# Designing a nanobody against a DUF1491 family protein

The target, a DUF1491 family protein from Hyphomicrobiales: MRLKSSIFVSALIRKLGNEGAFCCVLNKGAEEAGAIFVCHNKSRDNNDFYGPVSQSLLPEHHQHDRYFELLNTAQSDAEISQCIEKQKRFDPDIWVVEIETSASLTDINIISHEE

The starting binder, a nanobody (VHH): QVQLVESGGGLVQPGGSLRLSCAASGFTFSGYAMGWFRQDPGKEREFVAALRGIFGGTAYADSVKGRFTISRDNAKNTLYLQMNNPKPEDTAVYYCARQDIFGDFLSPEGYDYWGQGTQVTVSS

This is the structural model for those sequences.
Amino acid sequence: MRLKSSIFVSALIRKLGNEGAFCCVLNKGAEEAGAIFVCHNKSRDNNDFYGPVSQSLLPEHHQHDRYFELLNTAQSDAEISQCIEKQKRFDPDIWVVEIETSASLTDINIISHEE
Amino acid sequence: QVQLVESGGGLVQPGGSLRLSCAASGFTFSGYAMGWFRQDPGKEREFVAALRGIFGGTAYADSVKGRFTISRDNAKNTLYLQMNNPKPEDTAVYYCARQDIFGDFLSPEGYDYWGQGTQVTVSS
């Protein structure tokens, strides 16, 4: 059973805040199942953008967890705003959470491609 | 208890400048995104500017971009709005507000605590 999107975002914000990060909701999504996107503001004008990995692409034992994949890296504030607006145009019910920290994002599960 | 108190409003001539301050108390100021909104009588509150953390981005309404600057001093628990080159249409009551953790950053509904407001009048 997967956590509601609102509860996942709430827990993430609380955990990261306790670790010294600043968090902000840039767009409030659908409470139960809104897709969750993460903007990692690593320093001034330097952002990485993460989107959700489809549950159908996850191994069976991981289908209750939320996984994220890097969509864009090293984006300026203007570029990340464009990425966010593009996603909102296709689905206005998405969550967009900004995390401001120079630390690595260890509190979300990130899938990377390996070759 | 959360309190937000604006100050620095008043009469200013077009092309002049004015700086609004918002003193915050009753919460960990540095942990919250903050915004400035404004309101004409009989109208809804209108977004002006918002600021996130130390690295965080700012957002400005198109009508004030390039003229107004939002900033904060976490050591003094104070939010600022520097208003340069104000125009008569900037005349309004200006409100300081604290973002609800889950609220939309650009919408008044995304903010859970508000100050009493400070009047800014730009002479015509």
């Amino acid at each position: 059973m997967r956590l509601k999107s609102s509860i996942f975002v709430s827990a993430l914000i609380r955990k990261l805040g306790n670790e010294g990060a600043f968090c902000c909701v840039l767009n409030k999504g659908a409470e139960e199942a809104g897709a969750i996107f993460v903007c990692h503001n690593k320093s001034r004008d330097n952002n990485d953008f993460y989107g959700p990995v489809s549950q159908s692409l996850l191994p069976e034992h991981h289908q209750h967890d939320r996984y994220f994949e890097l969509l864009n890296t090293a984006q300026s504030d203007a570029e990340i705003s464009q990425c966010i607006e593009k996603q909102k145009r296709f689905d206005p019910d998405i969550w967009v959470v900004e995390i401001e920290t120079s630390a690595s994002l260890t509190d979300i599960n990130i899938i990377s491609h390996e070759e | 208890q959360v309190q937000l108190v604006e100050s620095g409003g008043g009469l200013v001539q077009p092309g002049g400048s004015l700086r609004l301050s918002c003193a915050a108390s009753g919460f960990t100021f540095s942990g919250y995104a903050m915004g400035w909104f404004r309101q004409d009588p009989g109208k809804e509150r209108e977004f002006v500017a918002a600021l996130r953390g130390i690295f965080g981005g700012t957002a400005y309404a198109d009508s004030v971009k390039g003229r107004f600057t939002i900033s904060r001093d976490n050591a003094k628990n104070t939010l600022y709005l520097q208003m340069n080159n104000p125009k008569p249409e900037d005349t309004a009551v200006y409100y300081c507000a604290r973002q609800d953790i889950f609220g939309d950053f650009l919408s008044p509904e995304g903010y859970d605590y508000w100050g009493q407001g400070t009047q800014v009048t730009v002479s015509s």

The site spans a target helix and several strands. From the binder's CDR2 loop, Arg52 forms a salt bridge with target Glu98, and Phe55 lies against target Asn41, Lys42, Ser43 and Glu100. From CDR3, Phe102 meets the target helix around Ile13, while Phe105 covers target Cys24 and Leu26.

All structures and binding outcomes here are computed, not measured. Numbering is sequential along each chain, without an antibody scheme. Each candidate is built on and compared with the incumbent, the best design so far.

## 1. Gly31Arg

In this model, Gly31Arg appears to leave the binder far better at binding the target. Like glycine, this CDR1 arginine only grazes target Phe22, so the benefit may be indirect: binder Phe55, Phe102 and Asp104 gain packing against target Arg44, Arg14 and Lys28, respectively. Arg31 is carried forward.

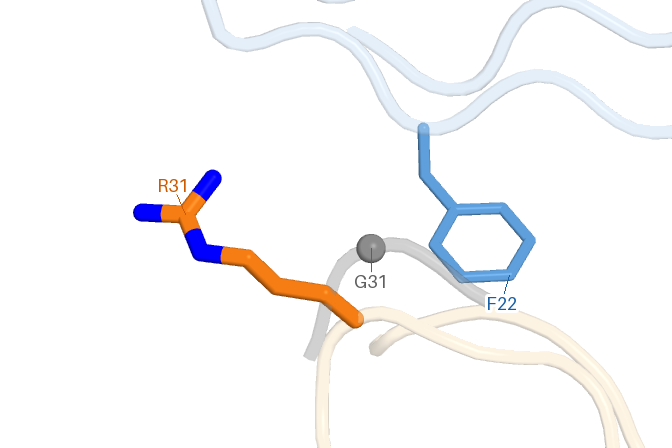
Gly31Arg beside target Phe22, with the old side chain gray, the new one orange and target residues blue. Here and below, any dashes link polar atoms that lie close in one sampled model; the discussion ignores those that don't recur across predictions.

## 2. Tyr32Ile

In the Tyr32Ile variant, predicted recognition of the target is poorer than in the incumbent. Either CDR1 side chain merely brushes target Phe22, and binder Ile101 gains contact with target Ile13. These contacts do not explain the loss. Tyr32 stays.

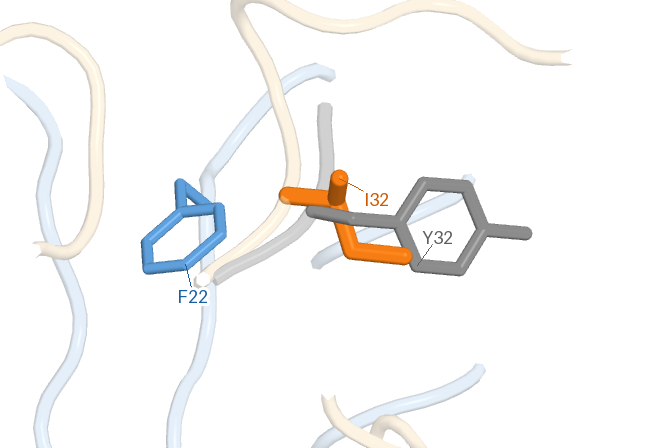
Tyr32Ile beside target Phe22.

## 3. Phe55Leu

As I read the prediction, Phe55Leu is a loss for binding. Leucine preserves the backbone hydrogen bonds to target Arg44 and Glu100 but gives up packing against Lys42 and Arg44. CDR3 also loses its packing with target Arg14 and Lys28. The broader phenyl ring probably covers this patch better, and it is retained.

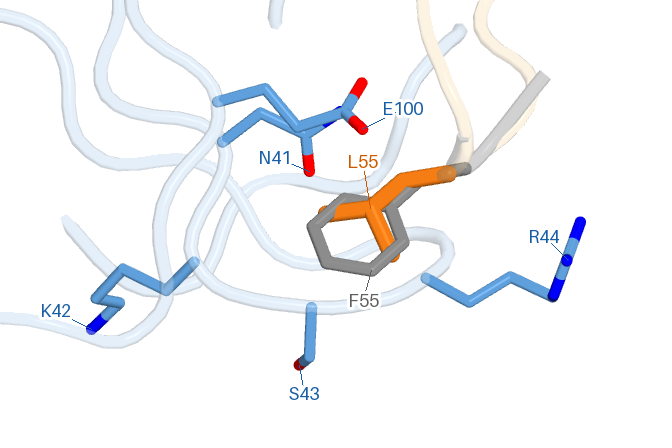
Phe55Leu with target Asn41, Lys42, Ser43, Arg44 and Glu100.

## 4. Gln99Tyr and Asp104Pro

The variant with Gln99Tyr and Asp104Pro is predicted to bind far less strongly than the incumbent. Beforehand, Gln99 skims target Cys24 and Val25, and Asp104 rests against target Lys28. The variant cannot be placed reliably, so its contacts are unknown. Tyrosine's bulk or proline's rigidity might disturb CDR3; neither is kept.

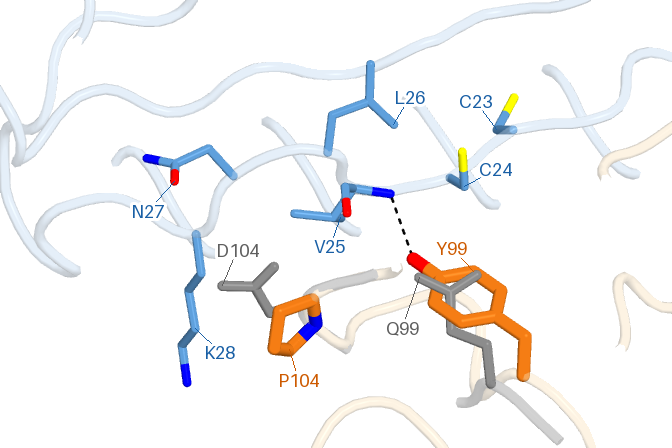
Gln99Tyr and Asp104Pro with target residues Cys23 through Lys28.

## 5. Ser30Tyr and Ile54Thr

When Ser30Tyr and Ile54Thr are introduced, the modelled complex is tighter. Binder position 30 remains at the fringe of target Phe22. Thr54 keeps the backbone hydrogen bond to target Glu100 and adds one through its hydroxyl, which isoleucine lacks. That bond is a plausible cause, although neither substitution is tested alone. Both join the incumbent.

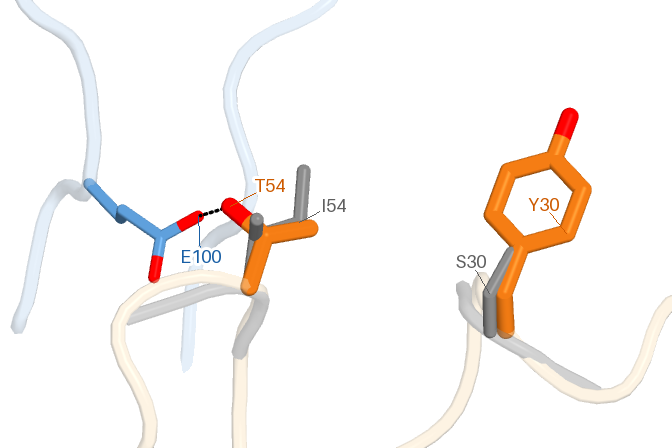
Ile54Thr and Ser30Tyr, shown with target Glu100.

## 6. Arg52Lys

Carrying Arg52Lys, the binder is expected to attach far less firmly. Lysine still lies against target Phe22, Cys24 and Leu26 and pairs with Glu98. Elsewhere, despite new CDR2 contacts with target Glu100 and Thr101, binder Thr54 loses its side-chain hydrogen bond, and CDR3 its packing with target Arg14 and Lys28. Arginine's flat guanidinium may position the interface in a way charge alone cannot. Arg52 stays.

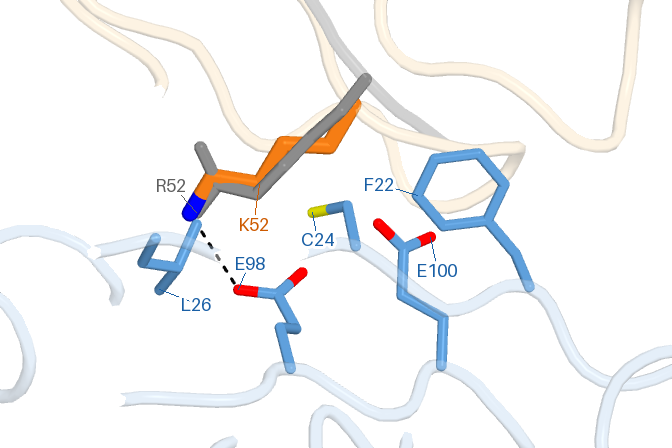
Arg52Lys with target Phe22, Cys24, Leu26, Glu98 and Glu100.

## 7. Gly57Lys

In this model, Gly57Lys appears to improve binding. Glycine has no stable target contact, whereas lysine reaches from CDR2 to hydrogen-bond with target Asn47 and form salt bridges with Asp77 and Glu98. Matching this acidic patch seems to outweigh binder Phe55 losing its backbone hydrogen bonds and its packing with target Lys42. Lys57 is carried forward.

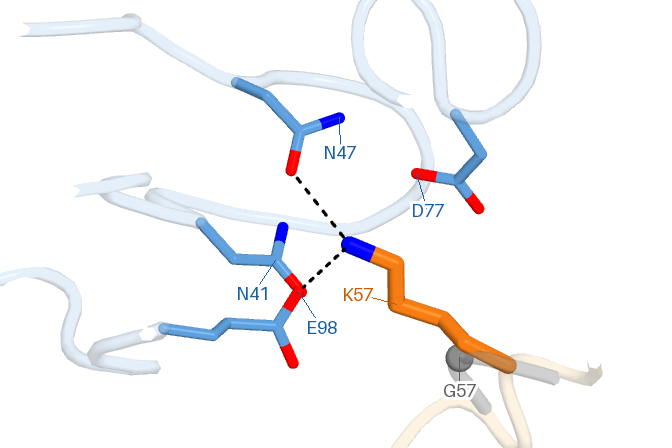
Gly57Lys with target Asn41, Asn47, Asp77 and Glu98.

## 8. Gly53Val

In the Gly53Val variant, computed recognition is far poorer than in the incumbent. Valine presses against target Phe22, which glycine hardly reaches, but neighbouring binder Arg52 trades its packing with target Phe22, Cys24 and Leu26 for Glu100. The added bulk probably displaces the arginine. Gly53 remains.

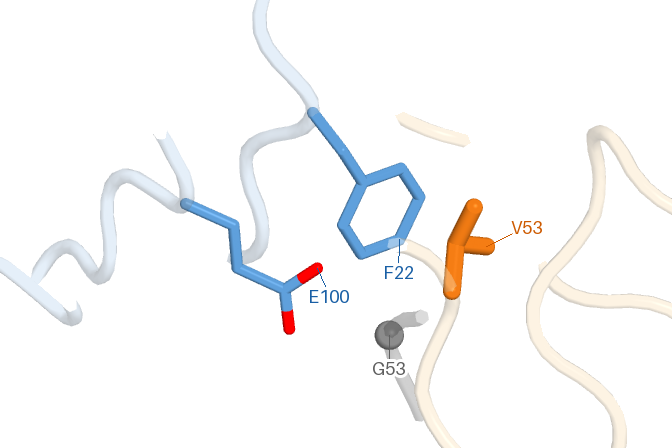
Gly53Val with target Phe22 and Glu100.

## 9. Arg52His and Phe55Asp

I read Arg52His with Phe55Asp as a large predicted loss for binding. No dependable pose emerges, leaving only chemical inference. Histidine is short and mostly neutral, a poor replacement in the salt bridge to target Glu98, while aspartate puts negative charge where the phenyl ring meets target Glu100. Both are discarded.

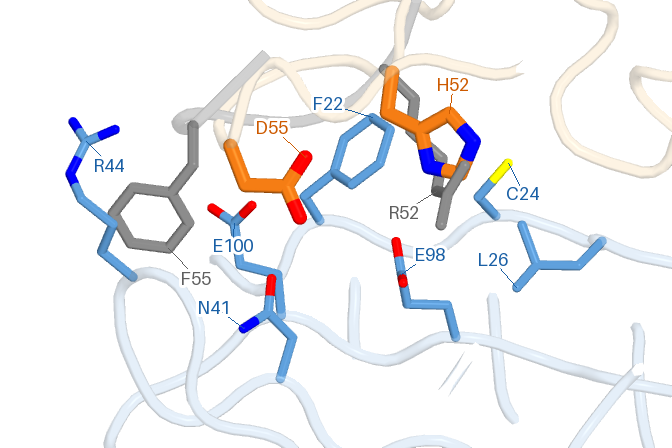
Arg52His and Phe55Asp laid onto the earlier design's pose, with target residues including Phe22, Arg44, Glu98 and Glu100.

## 10. Leu106Asp

The Leu106Asp variant is computed to bind far less strongly than the incumbent. Leucine lightly touches target Leu26 and Lys88; aspartate finds no lasting partner. Although contacts appear elsewhere, binder Arg52, Phe102 and Phe105 lose packing with target Glu98, Arg14 and Cys24, respectively. Leu106 may support the shape of CDR3, and it stays.

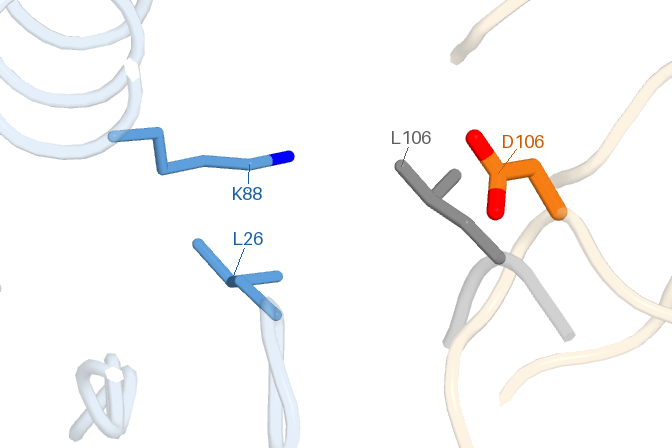
Leu106Asp with target Leu26 and Lys88.

## 11. Phe102Trp and Leu106Gln

When Phe102Trp and Leu106Gln are introduced, the predicted complex is much weaker. Tryptophan retains the helix contacts with target Ser10 and Ile13 but loses Arg14, and glutamine lacks even leucine's light contacts. The larger ring, the polar residue at 106, or both could be responsible. The incumbent stands.

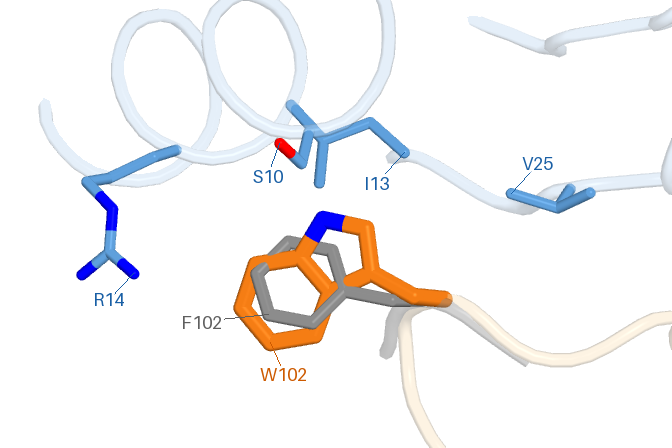
Phe102Trp with target Ser10, Ile13, Arg14 and Val25.

## 12. Thr54Arg

Carrying Thr54Arg, the binder is expected to attach about as firmly as before. The backbone hydrogen bond to target Glu100 persists, while a salt bridge replaces the hydroxyl's bond. One polar interaction apparently substitutes for another without net benefit, so Thr54 remains.

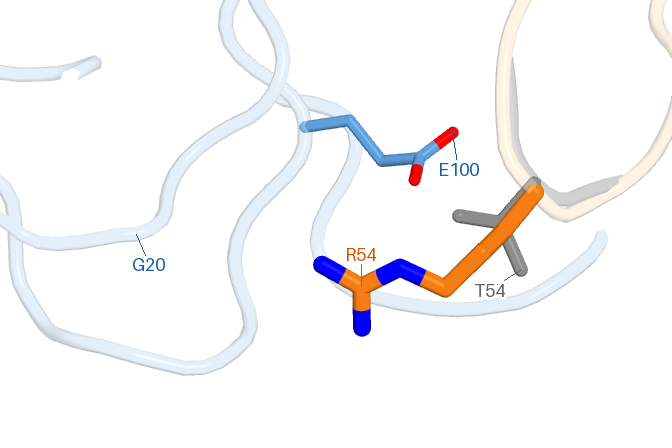
Thr54Arg with target Gly20 and Glu100.

## 13. Arg52Asn

In this model, Arg52Asn appears to leave the binder far worse at binding. Its placement is too uncertain to assign contacts. Short, neutral asparagine presumably cannot reproduce arginine's reach across target Phe22, Cys24 and Leu26 or its charge pairing with Glu98. Arg52 is retained.

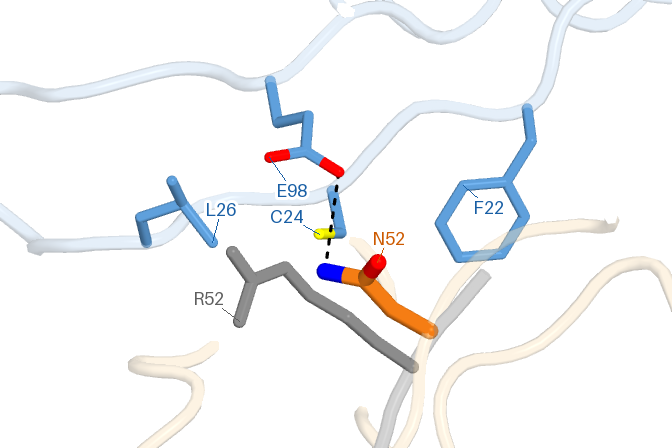
Arg52Asn with target Phe22, Cys24, Leu26 and Glu98.

## 14. Phe55Trp and Asp104Arg

With Phe55Trp and Asp104Arg, predicted recognition is poorer than in the incumbent. Tryptophan keeps contact with target Ser43 and Arg44 but loses Asn41 and Glu100. Arginine preserves packing with target Asn27 and Lys28 and adds a hydrogen bond to Asn27, yet brings positive charge near target Lys88. Either ring fit or repulsion could account for the result. Neither substitution is kept.

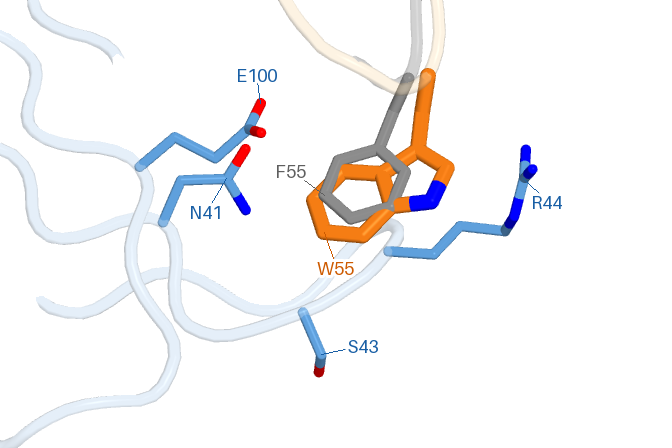
Phe55Trp with target Asn41, Ser43, Arg44 and Glu100.

## 15. Asp104Glu and Phe105Arg

The way I see it, Asp104Glu with Phe105Arg is a large loss for modelled binding. In the incumbent, Asp104 lies against target Asn27 and Lys28, while Phe105 covers target Cys24 and Leu26 and bonds backbone to backbone with Val25. Both replacements make only glancing contact, suggesting that CDR3 no longer fits this strand. Both are dropped.

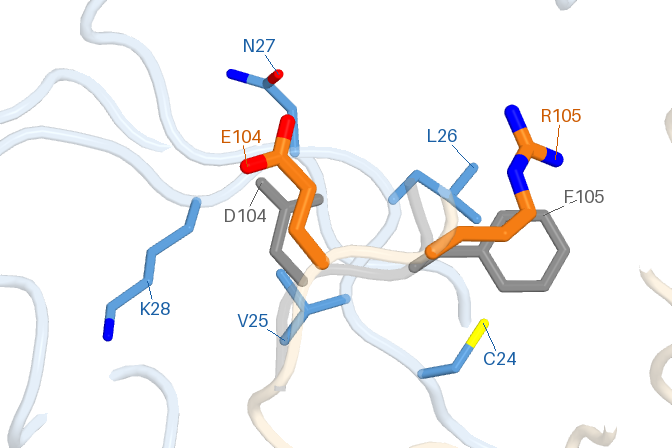
Asp104Glu and Phe105Arg with target residues Cys24 through Lys28.

## 16. Gly53Ile and Phe105Leu

The variant with Gly53Ile and Phe105Leu is predicted to bind far less strongly than the incumbent. Leucine keeps the backbone bond to target Val25 and contact with Leu26, but loses Cys24. Isoleucine settles against target Phe22, while binder Arg52 loses packing with target Phe22, Leu26 and Glu98. This resembles Gly53Val, although the smaller side chain at 105 may also contribute. The incumbent stands.

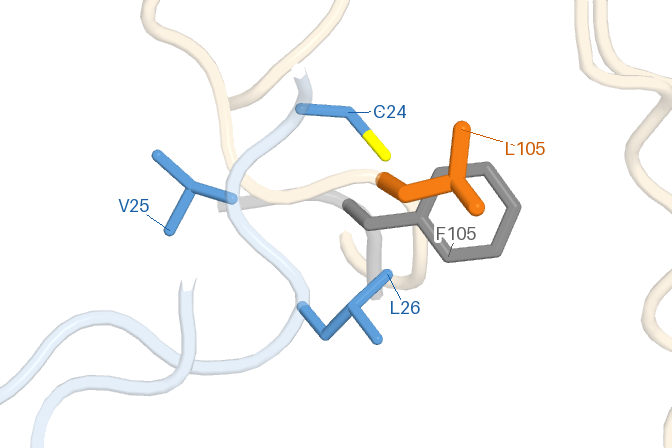
Phe105Leu with target Cys24, Val25 and Leu26.

## 17. Lys57Glu

Carrying Lys57Glu, the binder is expected to attach far less firmly. The hydrogen bond to target Asn47 disappears, and the salt bridges to Asp77 and Glu98 give way to closely spaced negative charges. Repulsion is a likely cause, consistent with the gain from Gly57Lys. Lys57 stays.

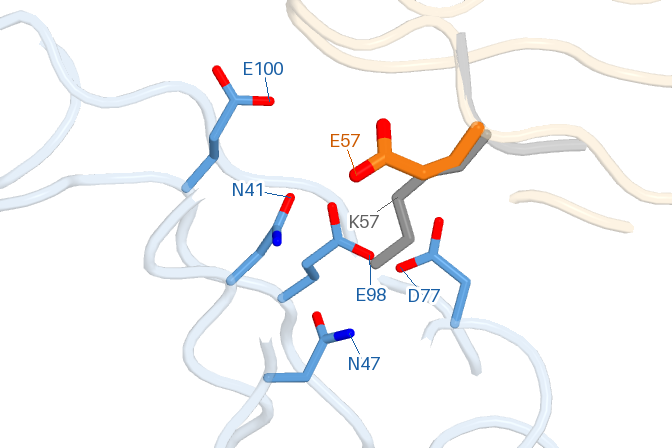
Lys57Glu with target Asn41, Asn47, Asp77, Glu98 and Glu100.

## The resulting design and its lessons

The best design overall is candidate 7, which carries Ser30Tyr, Gly31Arg, Ile54Thr and Gly57Lys. It is predicted to bind far better than the starting nanobody, with a confidently modelled interface.

Its sequence: QVQLVESGGGLVQPGGSLRLSCAASGFTFYRYAMGWFRQDPGKEREFVAALRGTFGKTAYADSVKGRFTISRDNAKNTLYLQMNNPKPEDTAVYYCARQDIFGDFLSPEGYDYWGQGTQVTVSS

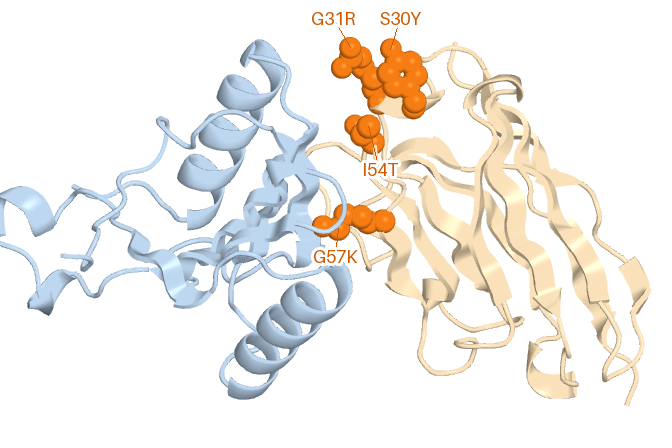
The final complex, with the target pale blue, the binder pale orange and side chains that differ from the start as orange spheres.

The predictions favor a CDR2 that complements the target's acidic residues. This means arginine at 52, spanning target Phe22, Cys24 and Leu26 while pairing with Glu98, and lysine at 57, facing target Asp77 and Glu98. At binder position 54, threonine and arginine serve about equally as partners for target Glu100. In CDR1, Arg31 is strongly favored over glycine despite little direct contact.

They also favor phenylalanine at binder position 55 beside target Ser43 and Arg44, at 102 on the target helix, and at 105 over target Cys24 and Leu26, flanked by binder Asp104 and Leu106. The evidence for 102, 104 and 105 comes only from paired substitutions and is less certain. The changes to avoid, on these predictions, are replacing Arg52 even with lysine, adding bulk at Gly53, trading the ring at 55 for leucine, placing negative charge at 57, and making position 106 polar.